Student: The target is DNA polymerase III subunit delta from Halobacteria, possibly a single domain: MTQVTLAVAKELLDAAEQRATEIDVPMCIAVVDDGANLVAFRRMDGGLLGSVSIAQEKAYTAVALEDTTEALAEAARPDASLHGIQSDDGGRFVIYGGGIPITDGDVDGGAVVGAVGASSGTVEEDITVAQAGVDAFDA

The starting nanobody is: EVQLVESGGGLVQPGRSLTLSCAASGFTVYEYLMGWYRQAPGKQRELVAAIIKRMIFYADSVKGRFTISRDNAKNSIYLQMNSLRPEDTALYYCAAFRLSDVEKVYWGQGTQVTVSS

Here is the predicted structure of the unmutated complex.
């Protein structure tokens, strides 16, 4: 099982940063390991101050959930079963997209080994950048 | 066959505690979002607490008083309800669903909690 080492995290950050540059949206990007511990973080010039923490919280949430933060956001919409959930003071979860787990497997359902979180754009832009980071895993 | 069986409801005085249990069969509780919902007379059913993988959620009205927990070995979830108030009176339901299919929700039959002097 491949671990998210610092060397791996730097490669994922480079890929995510390149995608953020391509779409012209400066980002904050975080990479965490399978324990949701921060391994590496990058704030592009122009990345929003509030996104420094949010990118990390998205990556944390994706590991804890073992799914995307967008999937959680969909479940929490007003007409869905989790409607009314709130952030816990003791937890660092977020309920909007841009956190994506990294799986060690060539099929759906592989073990979660870490996650990438991105913030500073629209939700769609954050997801695009985080996905570019995840896609670079094992490349 | 999926089944959820709640237990532990009853009549209690304000300020007291109860523990609700929900035993699940037909699936593994760790793989599903497991939740406690409640419905008071004349009101809509509302989420009380939920647990999925390593995450826990609470409704604001119960935070600090209620604790959800999961025992994977017993394939069960629990709701510890402390400092009960009359407004906690409701029929409490155990529910299970996957995030990928939020419309397919499995429900238990419910257990009544009544908080009254």
């Amino acid at each position: 099982m491949t671990q998210v080492t610092l060397a791996v995290a730097k490669e994922l950050l480079d890929a995510a940063e390149q995608r953020a540059t391509e779409i012209d949206v400066p980002m904050c990007i975080a990479v965490v390991d399978d324990g949701a511990n921060l391994v590496a973080f990058r704030r592009m010039d122009g990345g929003l101050l509030g996104s420094v923490s949010i990118a990390q919280e998205k990556a944390y949430t994706a590991v804890a959930l073992e799914d995307t933060t967008e999937a959680l956001a969909e479940a929490a919409r007003p007409d869905a079963s989790l409607h009314g959930i709130q952030s816990d003071d003791g937890g660092r979860f977020v309920i909007y997209g841009g956190g994506i787990p990294i799986t060690d497997g060539d099929v759906d359902g592989g073990a979660v080994v870490g996650a990438v979180g991105a913030s500073s754009g629209t939700v769609e832009e954050d997801i695009t950048v985080a996905q570019a980071g995840v896609d670079a895993f094992d490349a | 066959e999926v089944q959820l069986v709640e237990s532990g409801g009853g009549l209690v005085q304000p300020g007291r505690s109860l523990t609700l249990s929900c035993a699940a069969s037909g699936f593994t509780v760790y793989e599903y979002l497991m939740g406690w919902y409640r419905q008071a007379p004349g009101k809509q059913r509302e989420l009380v607490a939920a647990i999925i993988k390593r995450m826990i959620f609470y409704a604001d009205s119960v935070k600090g008083r209620f604790t959800i927990s999961r025992d994977n070995a017993k394939n069960s979830i629990y709701l510890q309800m402390n400092s009960l108030r009359p407004e906690d009176t409701a029929l409490y339901y155990c529910a299970a669903f996957r995030l990928s299919d939020v419309e397919k929700v499995y429900w238990g039959q419910g257990t009544q909690v009544t908080v009254s002097s």

How does it sit?

Tutor: All structures and outcomes here come from computation, not experiment. Numbering is sequential along each chain, without an antibody scheme.

In CDR2, binder I52, M55 and F57 cover a nonpolar target patch including L65, L72, I85 and F93. Binder K53 forms a salt bridge with target E66, and binder R54 hydrogen-bonds to the target backbone. Binder L33, L47 and F97 gather around L82 in a target loop.

Student: Each trial alters the parent, the best binder so far. What does F57H/S100R do?

Tutor: It is predicted to be severely damaging. In the parent, F57 rests on target L72 and I85, while S100 has no steady partner. The variant cannot be placed reliably, so the cause is unclear.

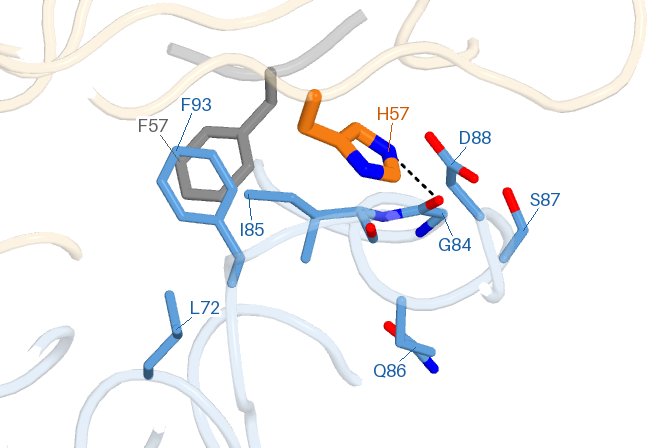
F57H near target L72 and I85, with the old side chain gray, the new one orange and target residues blue. These views use one predicted model apiece and draw its polar contacts as dashes; the discussion ignores those that don't recur across predictions.

Student: And L33F/M55F/F57G/F97N?

Tutor: Predicted affinity falls. Glycine removes the ring covering target L72 and I85, and N97 trades packing on target S81 and L82 for a hydrogen bond to S81. F33 and F55 still meet nonpolar partners. Lost packing is plausibly the cost, though no replacement is isolated.

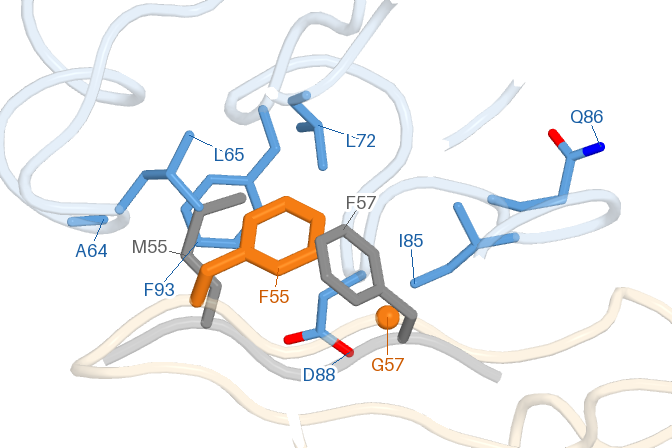
M55F/F57G beside target L65, L72, I85 and F93.

Student: What about Y30R/R54I/M55T/F57M?

Tutor: It is far inferior by the score, and no dependable pose emerges. It removes Y30's hydrogen-bonding side chain from target E66 and alters three CDR2 contact residues together, which may undermine that loop's hold.

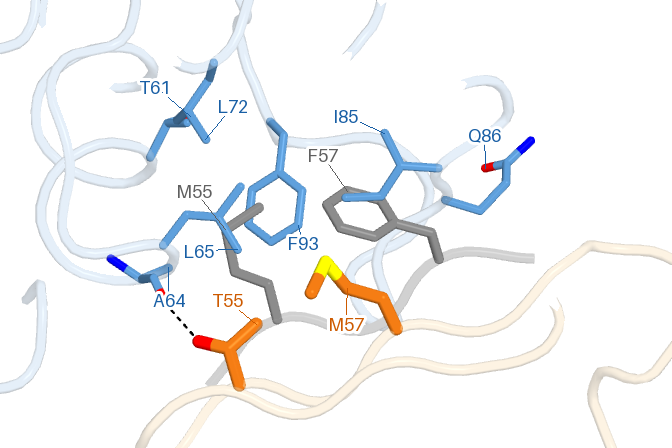
M55T/F57M among target A64, L65, L72 and I85.

Student: How does S100R/V102P fare?

Tutor: Predicted affinity rises, making this the parent. In CDR3, R100 reaches where serine does not, forming a salt bridge with target D67 and touching A71. P102 preserves valine's contacts with target A75 and S81, and binder L99 gains packing on target A71 and L72. Charge pairing and a stiffer loop may both contribute.

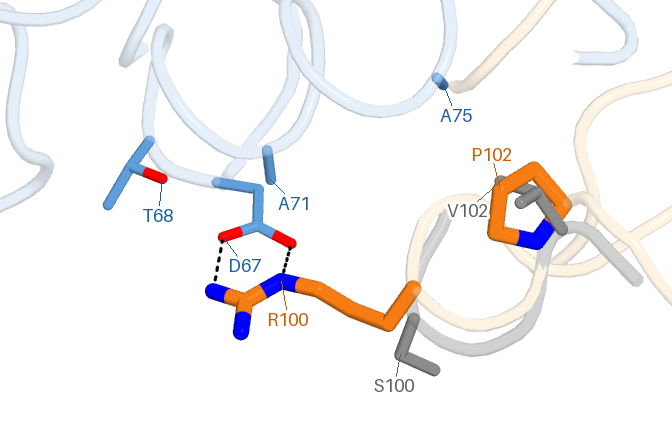
S100R/V102P with target D67, A71 and A75.

Student: What comes of E31S/L33V/F57H/F97H?

Tutor: It is predicted to be advantageous and becomes the parent. H57 leaves target L72 but stays against I85, adding hydrogen bonds to target D88 and the H83 backbone. H97 hydrogen-bonds to target S81. In CDR1, V33 still meets target L82, and position 31 remains without a steady contact.

Histidine's polar ring seems to suit this target loop. Yet H57 and R100 together fare badly on the starting design, so their value apparently depends on the accompanying replacements.

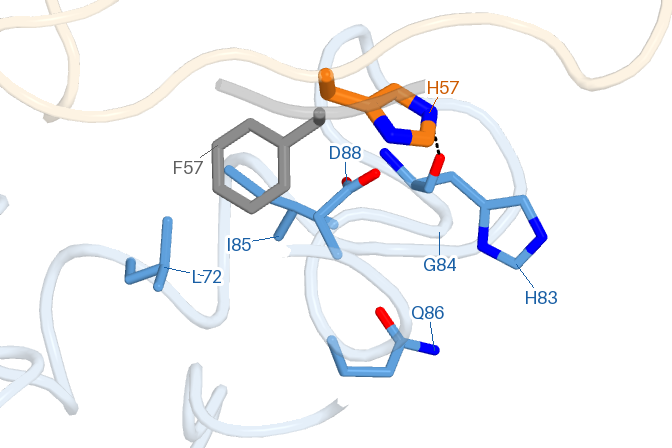
F57H beside target H83, G84, I85 and D88.

Student: And Y30N/R54I/H97N/R100K?

Tutor: Predicted affinity falls sharply. I54 still touches target A64 but loses arginine's hydrogen bonds to the D34 and A64 backbones, plus the salt bridge it now makes with target E66. N30 also lets go of E66. Since N97 and K100 retain their polar contacts, position 54 is a leading suspect.

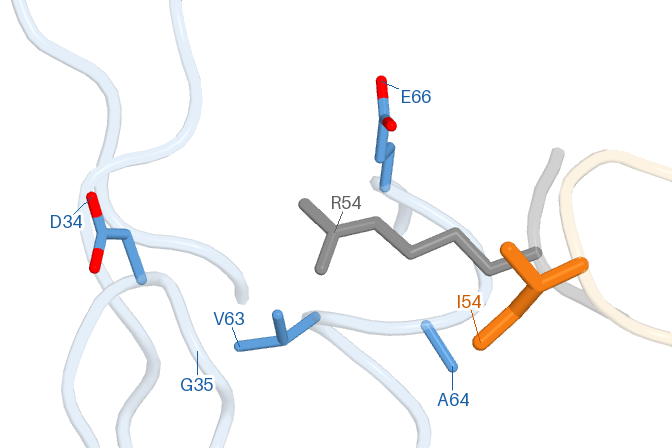
R54I near target D34, A64 and E66.

Student: What happens with Y30I/Y58R/P102V?

Tutor: It is predicted to be tolerated, with essentially no change, so the parent stays. I30 loses the hydrogen bond to target E66, suggesting that bond is dispensable. Either residue at 58 only grazes target D88, and V102 lies against target E74 and A75 as proline does.

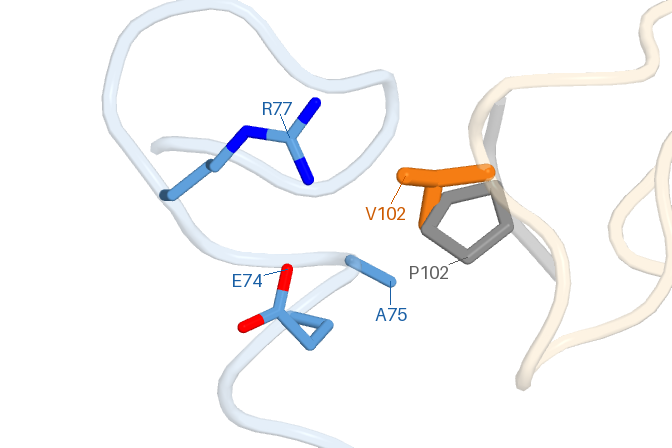
P102V alongside target E74, A75 and R77.

Student: How about I52V/I56T/E103D?

Tutor: It is superior by the score and is carried forward. The shorter V52 still meets target L65, D103 preserves the salt bridge to target R77, and position 56 remains peripheral. These contacts do not explain the gain.

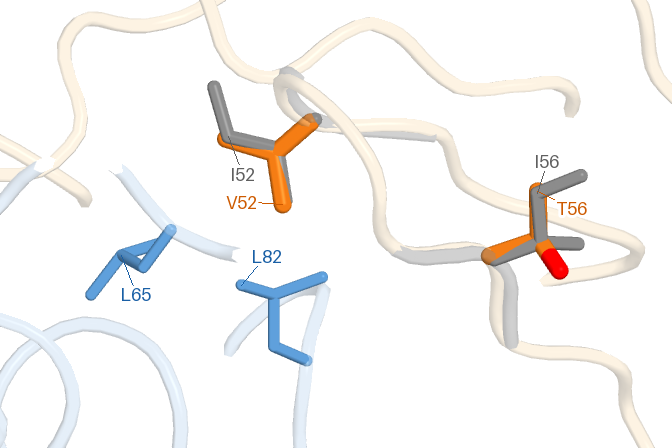
I52V/I56T with target L65 and L82.

Student: What does Y30R/V52I/M55Y/D103A do?

Tutor: It is predicted to be highly damaging. A103 forfeits the salt bridge to target R77. Y55 gains a hydrogen bond to target Y60 but leaves I85, and I52 shifts from target L65 to L82. Binder R54 loses its backbone bonds, perhaps because the bulky tyrosine displaces CDR2. R30's new salt bridge to target E66 does not compensate.

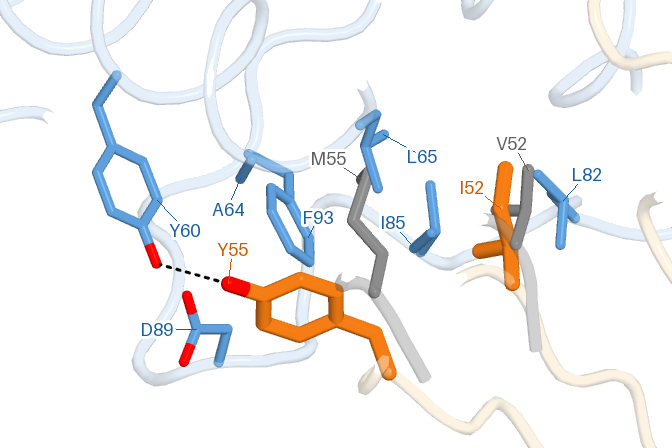
V52I/M55Y among target Y60, L65, L82 and F93.

Student: And K53I/R54S/R100H?

Tutor: Predicted affinity falls steeply. The salt bridges to target E66 and D67 disappear, as does the bond to the target's D34 backbone. Some packing and hydrogen bonding survive, so this acidic stretch appears to favor positive charge.

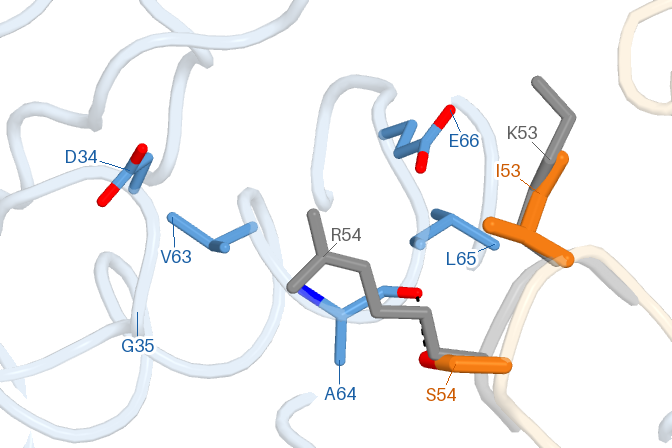
K53I/R54S near target D34, A64, L65 and E66.

Student: What about M55F/T56H/L99R/R100W?

Tutor: It is far inferior by the score. With no trustworthy pose, only the parent's contacts offer clues: R99 would put charge against target L65 and L72, and W100 cannot form arginine's salt bridge with target D67.

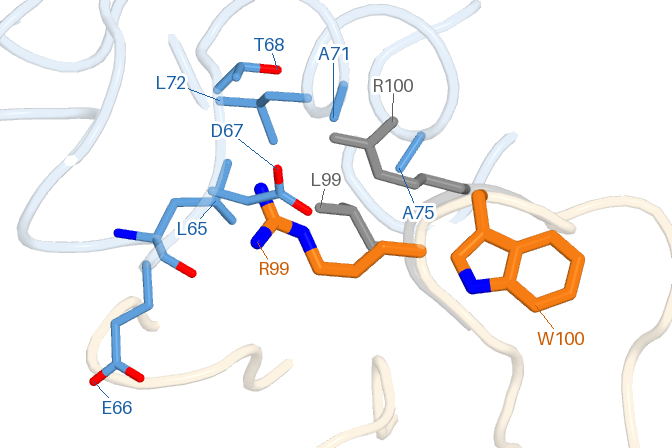
L99R/R100W, overlaid on the parent's pose, near target L65, D67, A71 and L72.

Student: How does V33L/T56I/H57M fare?

Tutor: Predicted affinity falls. M57 retains packing on target L82 and I85 but lacks histidine's hydrogen bonds to H83 and D88. Positions 33 and 56 change little in contact, while binder M55 slips off target A64, L65 and I85. These losses seem to outweigh the framework contacts gained.

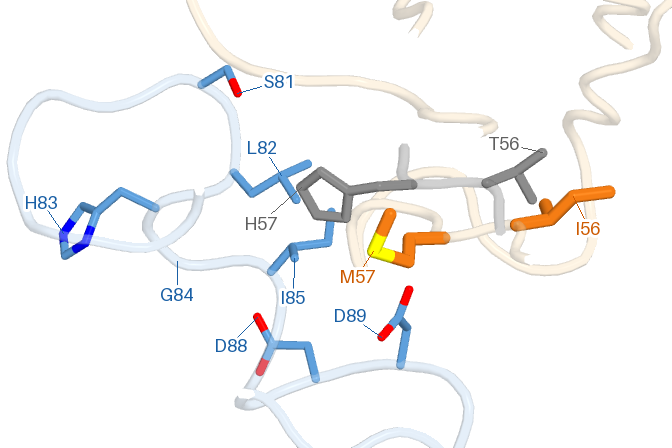
T56I/H57M beside target L82, H83, I85 and D88.

Student: And V52L/K53V/R54T?

Tutor: This is predicted to be strongly damaging. L52 only brushes target L65, positions 53 and 54 lose their salt bridges to target E66, and T54 misses the target's D34 backbone. R100 is unchanged here, which strengthens the case that CDR2 matters in its own right.

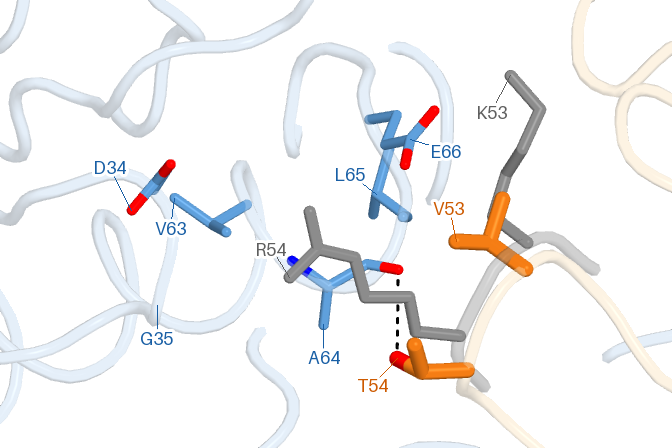
K53V/R54T with target D34, A64 and E66.

Student: What comes of V33L/H57M/R98P/V105M?

Tutor: By the score, it is greatly inferior. L33 stays on target L82, but M57 again lacks histidine's hydrogen bonds. Although M105 picks up target S81, binder P102 leaves target A75 and binder D103 leaves target R77. Position 98 has no steady partner either way, but proline there may reshape CDR3.

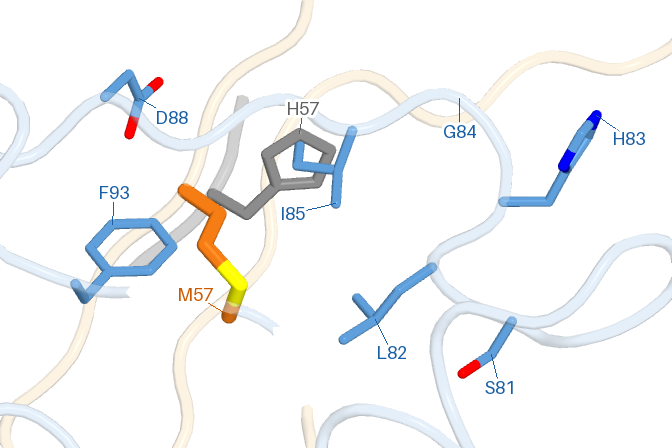
H57M near target H83, I85, D88 and F93.

Student: What does A50V/L99F do?

Tutor: It is predicted to be damaging. V50 settles onto target L82, and F99 extends leucine's reach to target A75 and L82. However, binder V33, R100 and P102 lose packing on target L82, A71 and A75, respectively. The larger side chains may crowd their neighbors away.

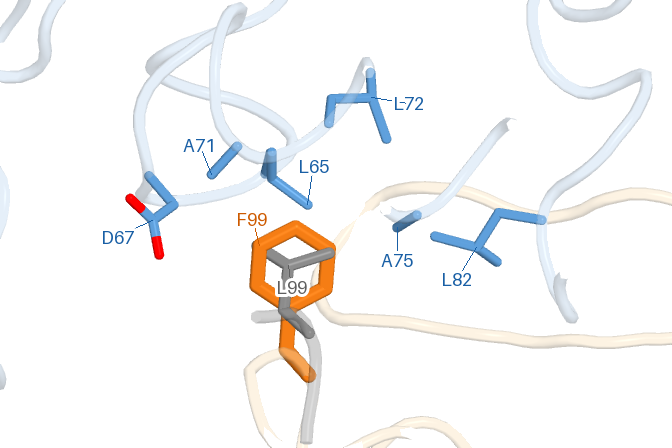
L99F among target L65, A71, L72, A75 and L82.

Student: And V52L/Y58V/L99T/R100Q?

Tutor: Predicted affinity falls a long way, and the variant's placement is uncertain. Threonine probably covers target L65 and L72 less well than leucine, and glutamine lacks the charge to pair with target D67. The other replacements may contribute too.

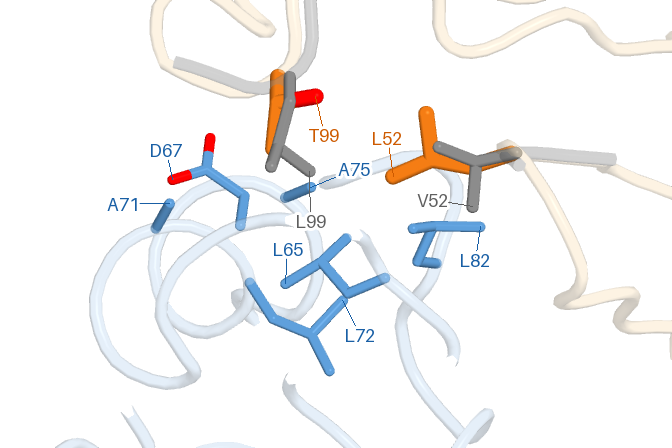
V52L/L99T beside target L65, A71, L72 and L82.

Student: Which design is best overall?

Tutor: The one carrying E31S/L33V/I52V/I56T/F57H/F97H/S100R/V102P/E103D. It is far superior to the start by the score, with a confidently modelled interface. Its sequence is: EVQLVESGGGLVQPGRSLTLSCAASGFTVYSYVMGWYRQAPGKQRELVAAIVKRMTHYADSVKGRFTISRDNAKNSIYLQMNSLRPEDTALYYCAAHRLRDPDKVYWGQGTQVTVSS

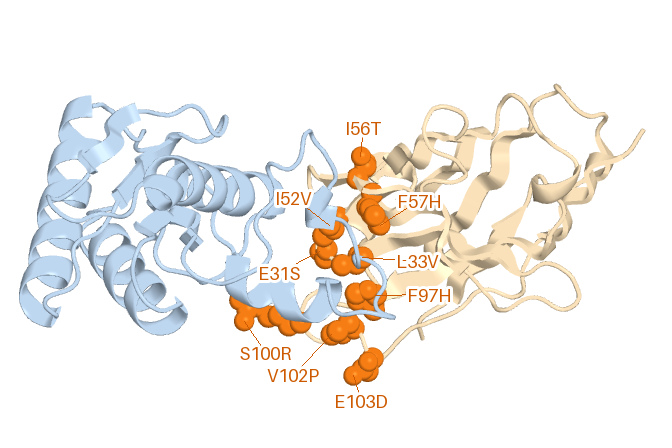
The final complex, with the target pale blue, the binder pale orange and side chains differing from the start as orange spheres.

Student: What does this target want from a binder?

Tutor: The predictions favor a moderately sized nonpolar core: binder V52, M55 and L99 around target L65, and binder V33 on target L82. Around it they favor complementary charges, with binder K53 and R54 facing target E66, binder R100 facing target D67, and an acidic residue at 103 facing target R77. R54 also grips the target backbone, while histidines at binder 57 and 97 hydrogen-bond to target H83, D88 and S81.

Binder positions 30, 58 and 102 look more forgiving. The predictions disfavor variants that strip the charges, add bulk at 55 or 99, make 99 polar, or give up H57's hydrogen bonds. Because every trial combines replacements, each single-position preference remains an inference.